Target, signal peptidase I from Chloroflexota: MVRLWNYVRSLSLVHVNGDSMAPTFRDGDLLLVSRTQDAVPDRGDLVVLKLQEADDMTHVKRVVGLPGDTIAFDDGSLFVNDGAISELYLGGLPQTLGLESRRWTVANDECFVLGDNRAHSTDSREYGPVPLSTIRGVAKLRIWPIVRRRTRR

Starting binder, a 64-residue minibinder: DEYEEFIERAKALIEEQDFSAEERELALVIAEWLAKILPEDATLEEMLENFKYILKQIKELLKQ

Here is the predicted structure of the unmutated complex.
């Protein structure tokens, strides 16, 4: 019981602002977020970031690069340490164009983050890898809405 | 009052699950949080359908 209550105390609710994570998350989605003081994220984790101390905005992004990784894009595909990555959360199709000459190395205290809405996300492609200290938590579950596609036709 | 009706029906759904004590407690906490936020324009039925989906995720949440 004590361990469960400590886990529950680490949880918080976060509203998604904007569309940078569409279609994974949409504006106004409510996320269950685990605040973790010491956890290094796993590759693929959805993290809540605060990029600047004075920034009122909270950003949700996906970790695609961990400390020591080399990140590149070729013909719309993500490469991590020169290995092509199938980004199934994007539907498996290459969606990240225009970066053929760009390459990043992630430092020991950084991670590389991307919005899933590749055409409409300001992320590490623009501002580079971000310090691990900017991570406020890891999104565990979208609790509202779970089912958002109704018959649209 | 809609809060209380949601909570009572959510508890009934939890009781239908083959949950451990920890799984049940987490599900109750999530139900209470969802009820307190009361998403705009959501009906009770929509909240309950959403909660049924959350219940399928409880075991995975506790693996972490």
């Amino acid at each position: 019981m004590v361990r469960l209550w400590n886990y529950v105390r680490s949880l918080s609710l976060v509203h998604v602002n904007g569309d940078s994570m569409a279609p994974t998350f949409r504006d106004g989605d409510l996320l269950l977020v685990s605040r973790t003081q010491d956890a290094v994220p796993d590759r693929g984790d959805l993290v809540v970031l605060k990029l600047q101390e004075a920034d009122d905005m909270t950003h949700v992004k996906r970790v695609v690069g961990l400390p020591g990784d080399t990140i590149a894009f070729d013909d719309g595909s993500l490469f991590v340490n020169d290995g092509a990555i199938s980004e199934l959360y994007l539907g498996g199709l290459p969606q990240t164009l225009g970066l053929e000459s760009r390459r990043w190395t992630v430092a020991n205290d950084e991670c590389f983050v991307l919005g899933d809405n590749r055409a409409h996300s300001t992320d590490s492609r623009e501002y580079g890898p971000v310090p691990l200290s900017t991570i406020r938590g890891v999104a565990k579950l979208r609790i509202w809405p779970i089912v958002r596609r109704r018959t649209r036709r | 009052d809609e809060y209380e009706e949601f909570i009572e029906r959510a508890k009934a759904l939890i009781e239908e699950q083959d949950f451990s004590a920890e799984e049940r407690e987490l599900a109750l906490v999530i139900a209470e949080w969802l009820a307190k936020i009361l998403p705009e324009d959501a009906t009770l039925e929509e909240m309950l359908e959403n909660f049924k989906y959350i219940l399928k995720q409880i075991k995975e949440l506790l693996k972490q």

The site is largely hydrophobic. It includes the target's helical Leu4, Tyr7 and Val8, strand residues Leu11, Leu13, Leu30, Leu32, Lys140, Leu141, Ile143 and Trp144, and Ile146 in a loop. The binder meets it with helix 2, helix 3 and the loop between them. Every structure and outcome here is computed by prediction, and none is measured. Each round edits the incumbent, the best binder so far.

Q: In round 1, what does Ile37→Gln + Leu61→Ala do?

A: The variant ranks far worse, with no reliable binding pose. In the incumbent, Ile37 in helix 2 rests on target Leu30, and Leu61 in helix 3 covers target Leu32 and Lys140. One edit adds polarity and the other removes bulk, so both plausibly weaken hydrophobic packing.

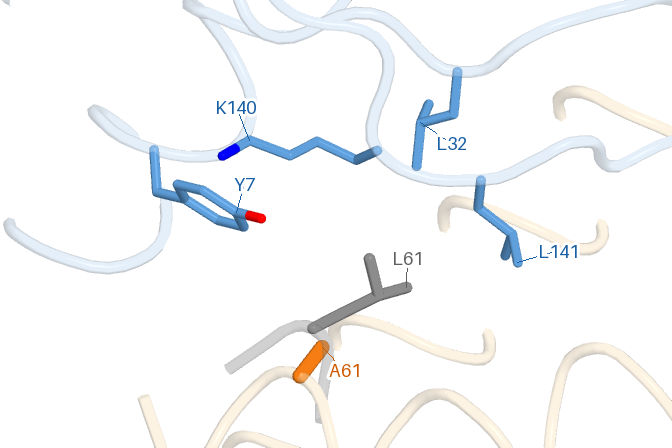
Leu61→Ala laid onto the incumbent's pose near target Tyr7, Leu32, Lys140 and Leu141, with the old side chain gray, the new one orange and target residues blue. Each close-up shows one of several predicted models, with close polar atoms joined by dashes; the text follows the consensus of the predictions, so the two can differ.

Q: How does Trp33→Phe + Ile37→Tyr + Asp41→Arg + Leu62→Met fare in round 2?

A: Predicted binding is improved, making this the incumbent. In helix 2, Phe33 keeps target Leu11, Leu13 and Leu32 while trading Val8 for Ser12, and Tyr37 moves from target Leu30 to Leu13 and His15. Binder Ile30 gains target Leu32 and Ile143. Loop residue Arg41 only grazes target Trp144, as Met62 does Tyr7. The new rings may suit the strand surface better, though neither is tested alone.

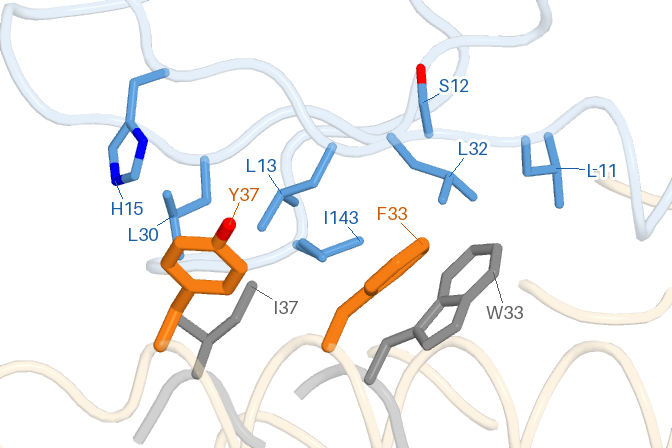
Trp33→Phe and Ile37→Tyr beside target Leu11, Ser12, Leu13, His15, Leu30 and Leu32.

Q: Round 3 brings Ile54→Val + Gln57→Arg. What follows?

A: Predicted affinity is higher, and both helix 3 edits stay. Val54 keeps target Ile146 but loses Ile143, while Arg57 lies against target Leu141 as glutamine did. Arginine's long stem can cover a hydrophobic residue, but the contacts do not explain the gain.

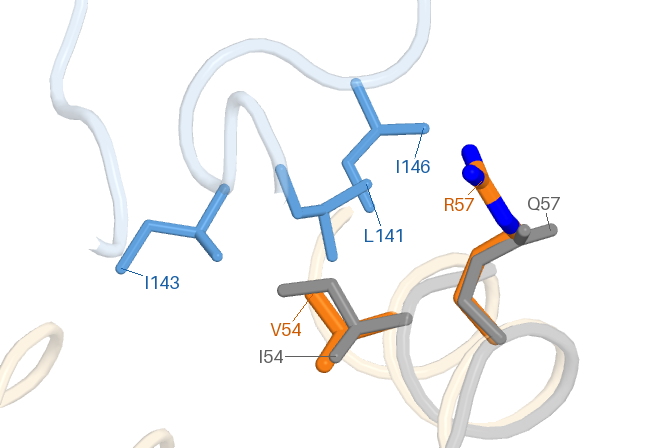
Ile54→Val and Gln57→Arg with target Leu141, Ile143 and Ile146.

Q: What comes of Glu22→Ile + Ile30→Tyr in round 4?

A: The pair is computed to be strongly unfavorable and yields no dependable pose. In helix 2, Glu22 touches target Leu4, while Ile30 fits against target Leu32 and Ile143. A tyrosine ring may be too large for that space.

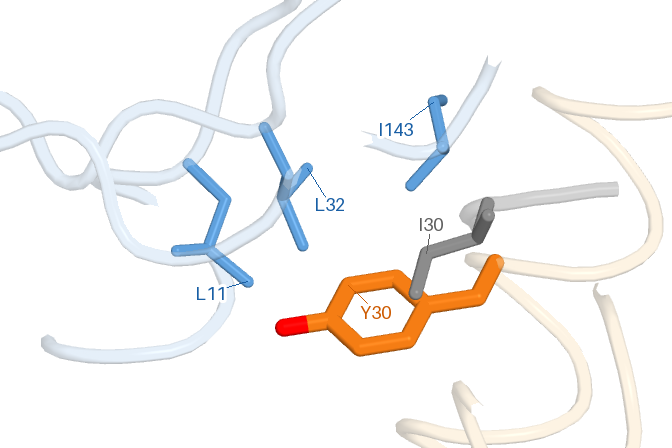
Ile30→Tyr near target Leu11, Leu32 and Ile143.

Q: Where does Tyr37→Ile + Arg57→Glu leave the binder in round 5?

A: Predicted affinity is much lower. Ile37 keeps target Leu30 and gains Trp144 but gives up Leu13, suggesting that the ring's reach matters. Glu57 still touches target Leu141, with its charge reversed. Binder Leu61 loses both Leu141 and its backbone hydrogen bond to target Tyr7.

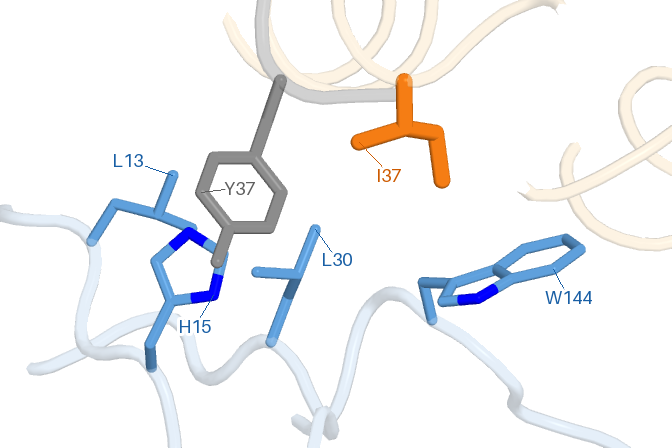
Tyr37→Ile with target Leu13, His15, Leu30 and Trp144.

Q: Round 6 tries Leu38→Ile + Leu61→Met. How does it rank?

A: It ranks far worse. Loop residue Leu38 touches target Leu30 and Trp144, whereas Ile38 holds no lasting contact. Met61 keeps target Leu141 but loses Lys140 and the backbone bond to Tyr7. Both edits preserve hydrophobicity, so shape probably matters too.

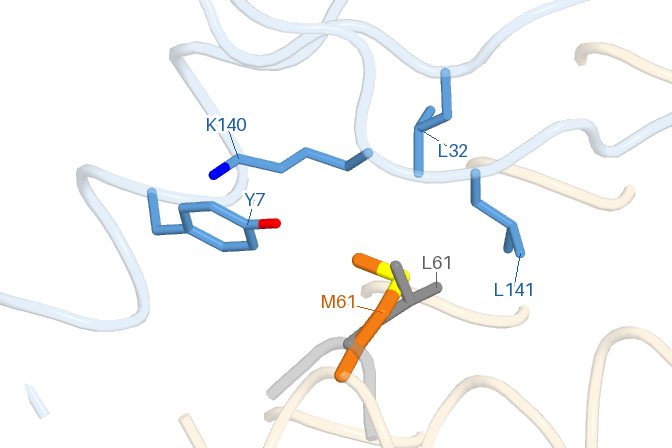
Leu61→Met near target Tyr7, Leu32, Lys140 and Leu141.

Q: What happens with Glu25→Val + Tyr37→Leu + Val54→Tyr + Met62→Phe in round 7?

A: The variant badly underperforms in silico, and its placement is uncertain. The edits remove the ring lying on target Leu13 and Leu30, and put new rings where Val54 meets target Ile146 and Met62 meets Leu4. Lost coverage or crowding could be responsible. Glu25 in helix 2 only brushes target Val8.

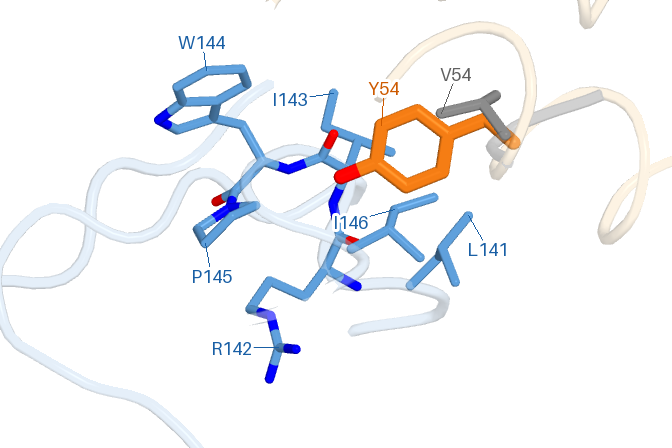
Val54→Tyr laid onto the incumbent's pose beside target Leu141, Ile143, Trp144 and Ile146.

Q: In round 8, what is the effect of Ile30→Val + Phe33→Tyr + Tyr53→Trp?

A: Predicted binding is sharply reduced. The shorter Val30 loses target Leu32, and Tyr33 loses target Ser12. In helix 3, Trp53 keeps tyrosine's partners, target Ile146 and Val147. Binder Arg57 gains Ile146, but Leu61 loses target Tyr7 and Leu141. Thinner packing along helix 2 is a possible cause.

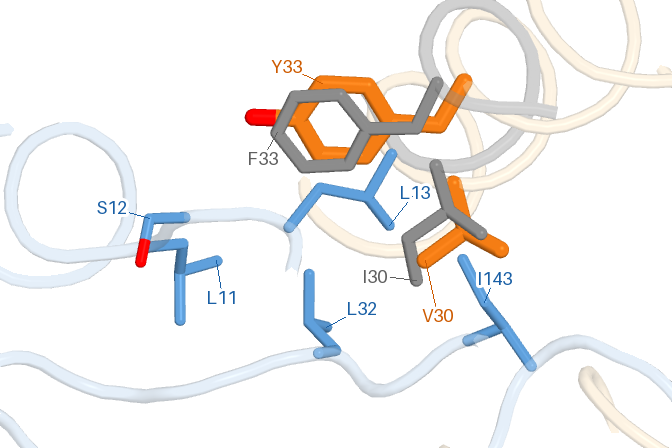
Phe33→Tyr and Ile30→Val with target Leu11, Ser12, Leu13, Leu32 and Ile143.

Q: How does round 9 turn out, with Glu46→Trp + Asn50→Val + Arg57→Trp + Leu61→Asp?

A: This helix 3 set ranks far worse and lacks a credible pose. Asn50 hydrogen-bonds to the backbone of target Ile143 and Ile146, which valine's side chain cannot do. Asp61 brings charge to a packing position, and tryptophans add bulk near target Trp144 and Leu141. Any of these could contribute.

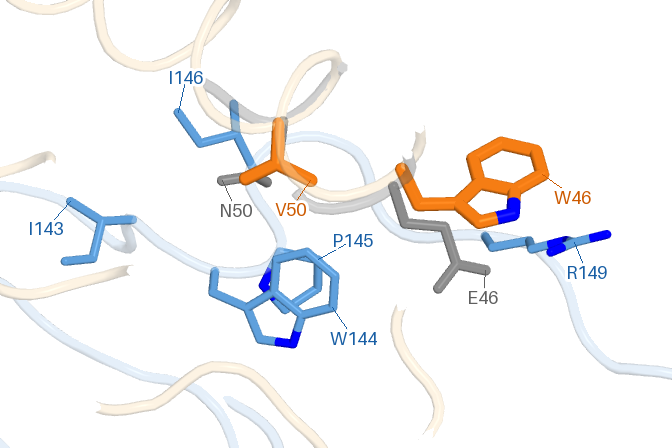
Asn50→Val and Glu46→Trp laid onto the incumbent's pose near target Ile143, Trp144, Pro145 and Ile146.

Q: What does round 10 show for Glu25→Asp + Phe33→Tyr + Asn50→Asp?

A: Predicted affinity is far lower, with no trustworthy pose. Aspartate matches Asn50 in size but cannot donate a hydrogen bond to the target's backbone. Tyr33 adds a hydroxyl near target Leu13 and Leu32, where it may lack a partner. Position 25 has little contact to lose.

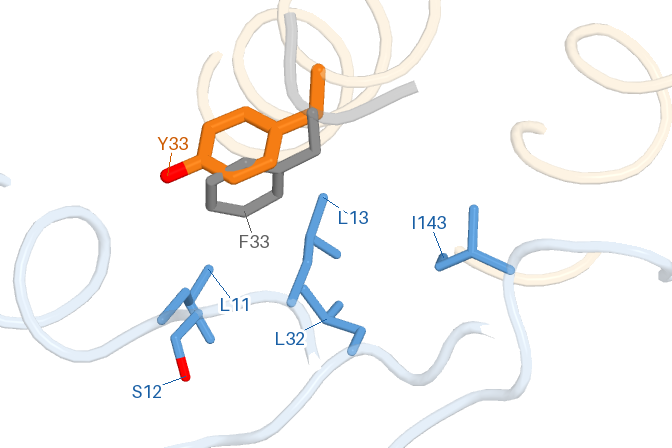
Phe33→Tyr among target Leu11, Ser12, Leu13, Leu32 and Ile143.

Q: Round 11 combines Leu26→Val + Ala42→Val + Val54→Tyr + Arg57→Tyr. With what result?

A: The combination is computed to be highly unfavorable, and no pose is convincing. Leu26 in helix 2 merely skims target Leu11. The other edits add bulk where loop residue Ala42 meets target Trp144, Val54 meets Ile146 and Arg57 meets Leu141, so crowding is plausible.

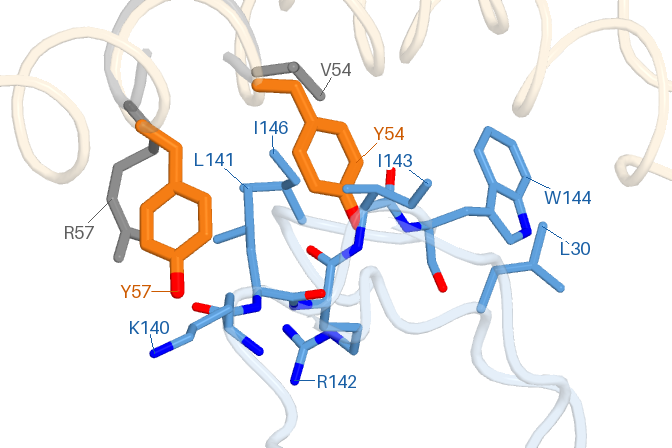
Val54→Tyr and Arg57→Tyr laid onto the incumbent's pose near target Lys140, Leu141, Ile143 and Ile146.

Q: How does Glu25→Asp + Phe33→Tyr + Leu38→Gln + Met62→Trp compare in round 12?

A: Predicted binding is greatly reduced. The binder shifts, and Tyr33 exchanges target Ser12 and Leu32 for Leu30. Polar Gln38 lets go of target Leu30 and Trp144. Asp25 now touches target Leu4 and Trp62 touches Tyr7, but binder Leu61 loses its backbone bond to Tyr7. The new contacts apparently do not compensate.

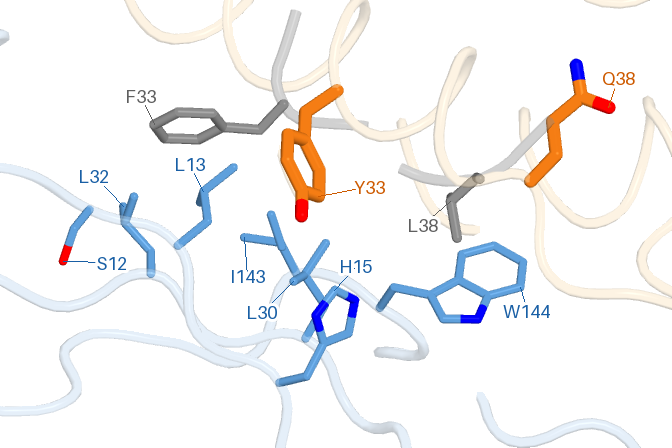
Phe33→Tyr and Leu38→Gln with target Ser12, Leu13, Leu30, Leu32 and Trp144.

Q: What about Leu34→Phe + Glu46→Gln + Leu61→Arg in round 13?

A: It underperforms in silico by a wide margin, without a well-defined pose. Leu34 in helix 2 sits against target Ile143, where a ring may not fit. Arg61 could be repelled by target Lys140. Glu46 is peripheral, just reaching target Trp144.

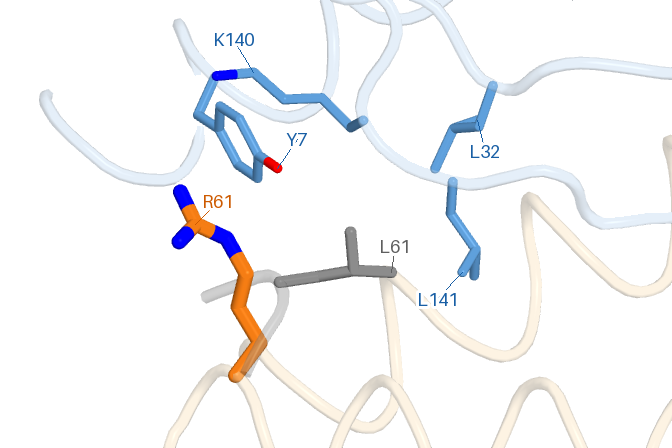
Leu61→Arg laid onto the incumbent's pose near target Tyr7, Leu32, Lys140 and Leu141.

Q: Round 14 makes Ala21→Glu + Ala42→Gly + Tyr53→Gln. How does it do?

A: It outperforms the incumbent in silico and replaces it. Glu21 in helix 2 has no stable target partner, Gly42 gives up target Trp144, and Gln53 keeps target Ile146 but loses Val147. However, binder Arg41 now settles against target Gly28, Leu30 and Trp144. Glycine's flexibility may let the loop bring it closer.

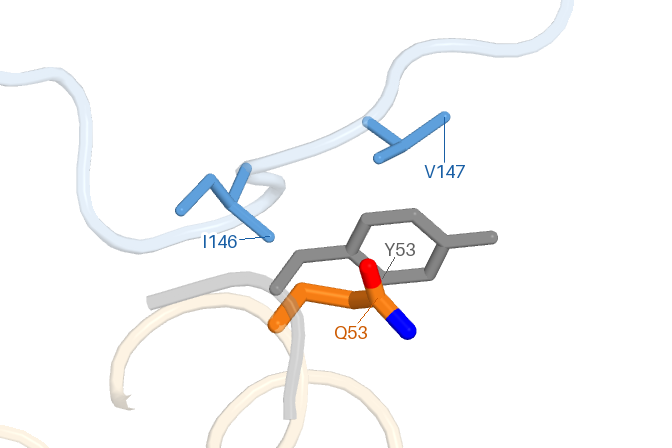
Tyr53→Gln beside target Ile146 and Val147.

Q: In round 15, what results from Leu34→Met + Arg41→Ala + Leu61→Met?

A: Predicted affinity is much lower, and the pose is unresolved. Alanine cannot match Arg41's reach to the backbone of target Gly28 or its packing against Leu30 and Trp144. The methionines may also fit less well than Leu34 on target Ile143 and Trp144, or Leu61 on target Leu32 and Leu141.

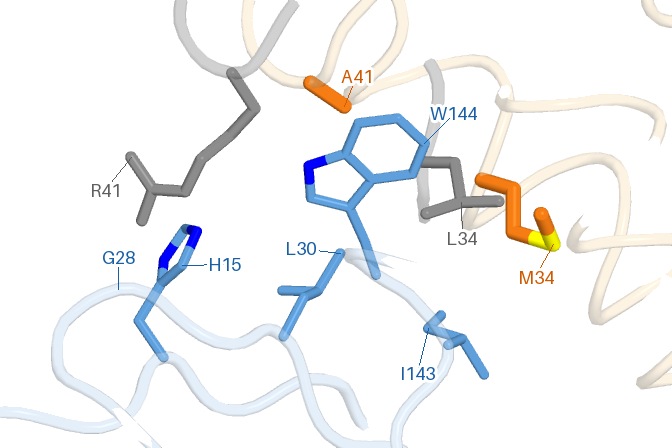
Arg41→Ala and Leu34→Met with target Gly28, Leu30, Ile143 and Trp144.

Q: What does Leu26→Val + Arg41→Lys do in round 16?

A: Predicted binding is improved, and both edits are kept. Lys41 retains the hydrogen bond to target Gly28 and adds one to His15, still lying against Leu30 and Trp144. Val26 packs against target Tyr7 and Leu11, so it need not be the cause of round 11's result. Binder Val29, Tyr37 and Val54 gain target Leu11, His15 and Ile143, respectively. Leu61 loses target Leu32 and its bond to Tyr7, so that bond appears dispensable.

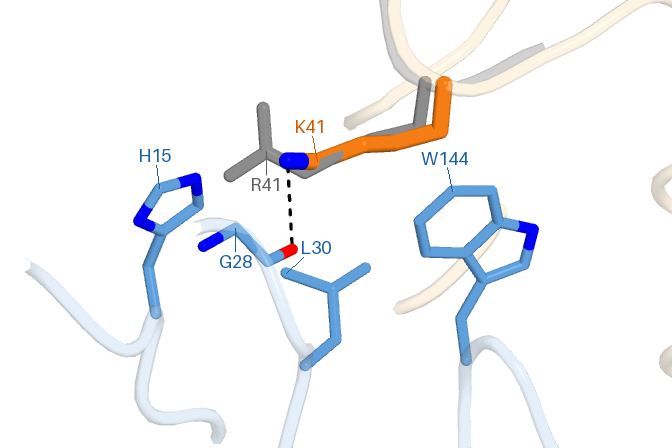
Arg41→Lys with target His15, Gly28, Leu30 and Trp144.

Q: How does Val29→Ile + Lys41→Ser fare in round 17?

A: The variant ranks far worse and cannot be placed reliably. Serine can form hydrogen bonds but is probably too short to span target His15 and Gly28. In helix 2, Ile29 may also crowd target Leu11, which valine already touches.

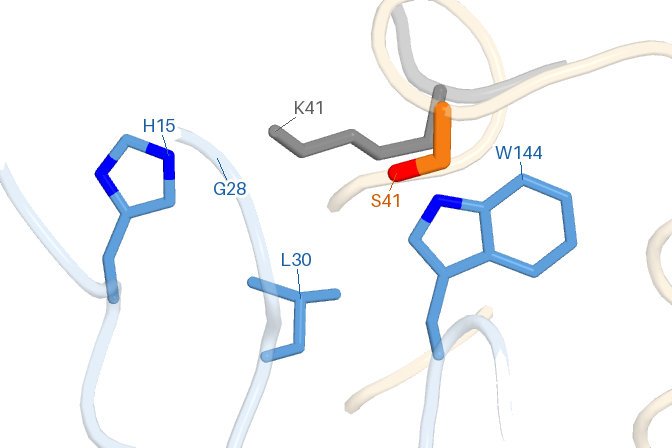
Lys41→Ser near target His15, Gly28, Leu30 and Trp144.

Q: Round 18 tests Glu21→Asp + Met47→Glu. What is the outcome?

A: Predicted binding is heavily reduced, with no clear pose. Glu21 only grazes target Leu4, whereas Met47 in helix 3 lies against target Trp144. Putting a carboxylate against that ring is the likelier problem.

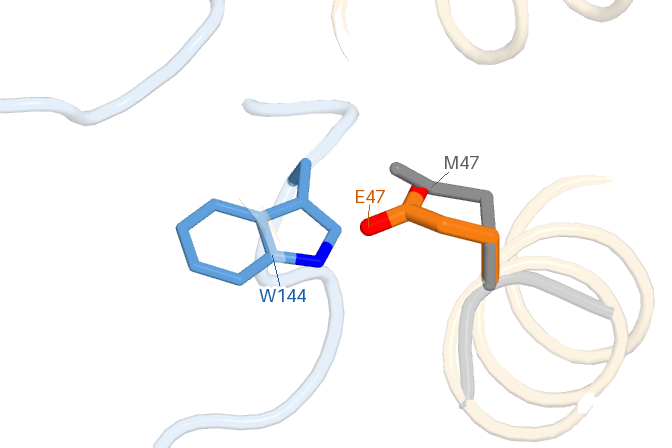
Met47→Glu laid onto the incumbent's pose beside target Trp144.

The best design overall comes from round 16 and carries forward edits from rounds 2, 3 and 14. It ranks far better than the start, and its interface is predicted with confidence.

Final binder: DEYEEFIERAKALIEEQDFSEEEREVALVIAEFLAKYLPEKGTLEEMLENFKQVLKRIKELMKQ

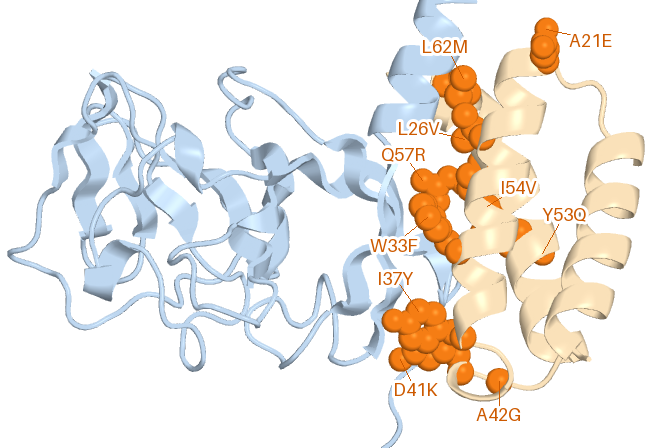
The whole final complex, with the target pale blue, the binder pale orange and side chains that differ from the start as orange spheres.

Because the edits come in groups, preferences at single positions are inferences. Along helix 2, the predictions favor closely fitted hydrophobic side chains: Val26 and Val29 on target Leu11, Ile30 on target Leu32 and Ile143, and Leu34 on Ile143. They favor aromatic rings over target Leu13, supplied by Phe33 and Tyr37.

In the loop, the predictions favor Leu38 and a long hydrogen-bond donor at 41, where lysine reaches target His15 and Gly28 while covering Leu30 and Trp144. Along helix 3, they favor hydrophobic Met47 on target Trp144, the amide of Asn50 against the target's backbone, compact Val54 by target Ile143 and Ile146, Arg57 across target Leu141, and leucine at 61.

The predictions argue against tyrosine at binder positions 30, 33 or 54, short side chains at 41, acids at 47, 50 or 57, and every replacement tried for Leu38, Asn50 and Leu61.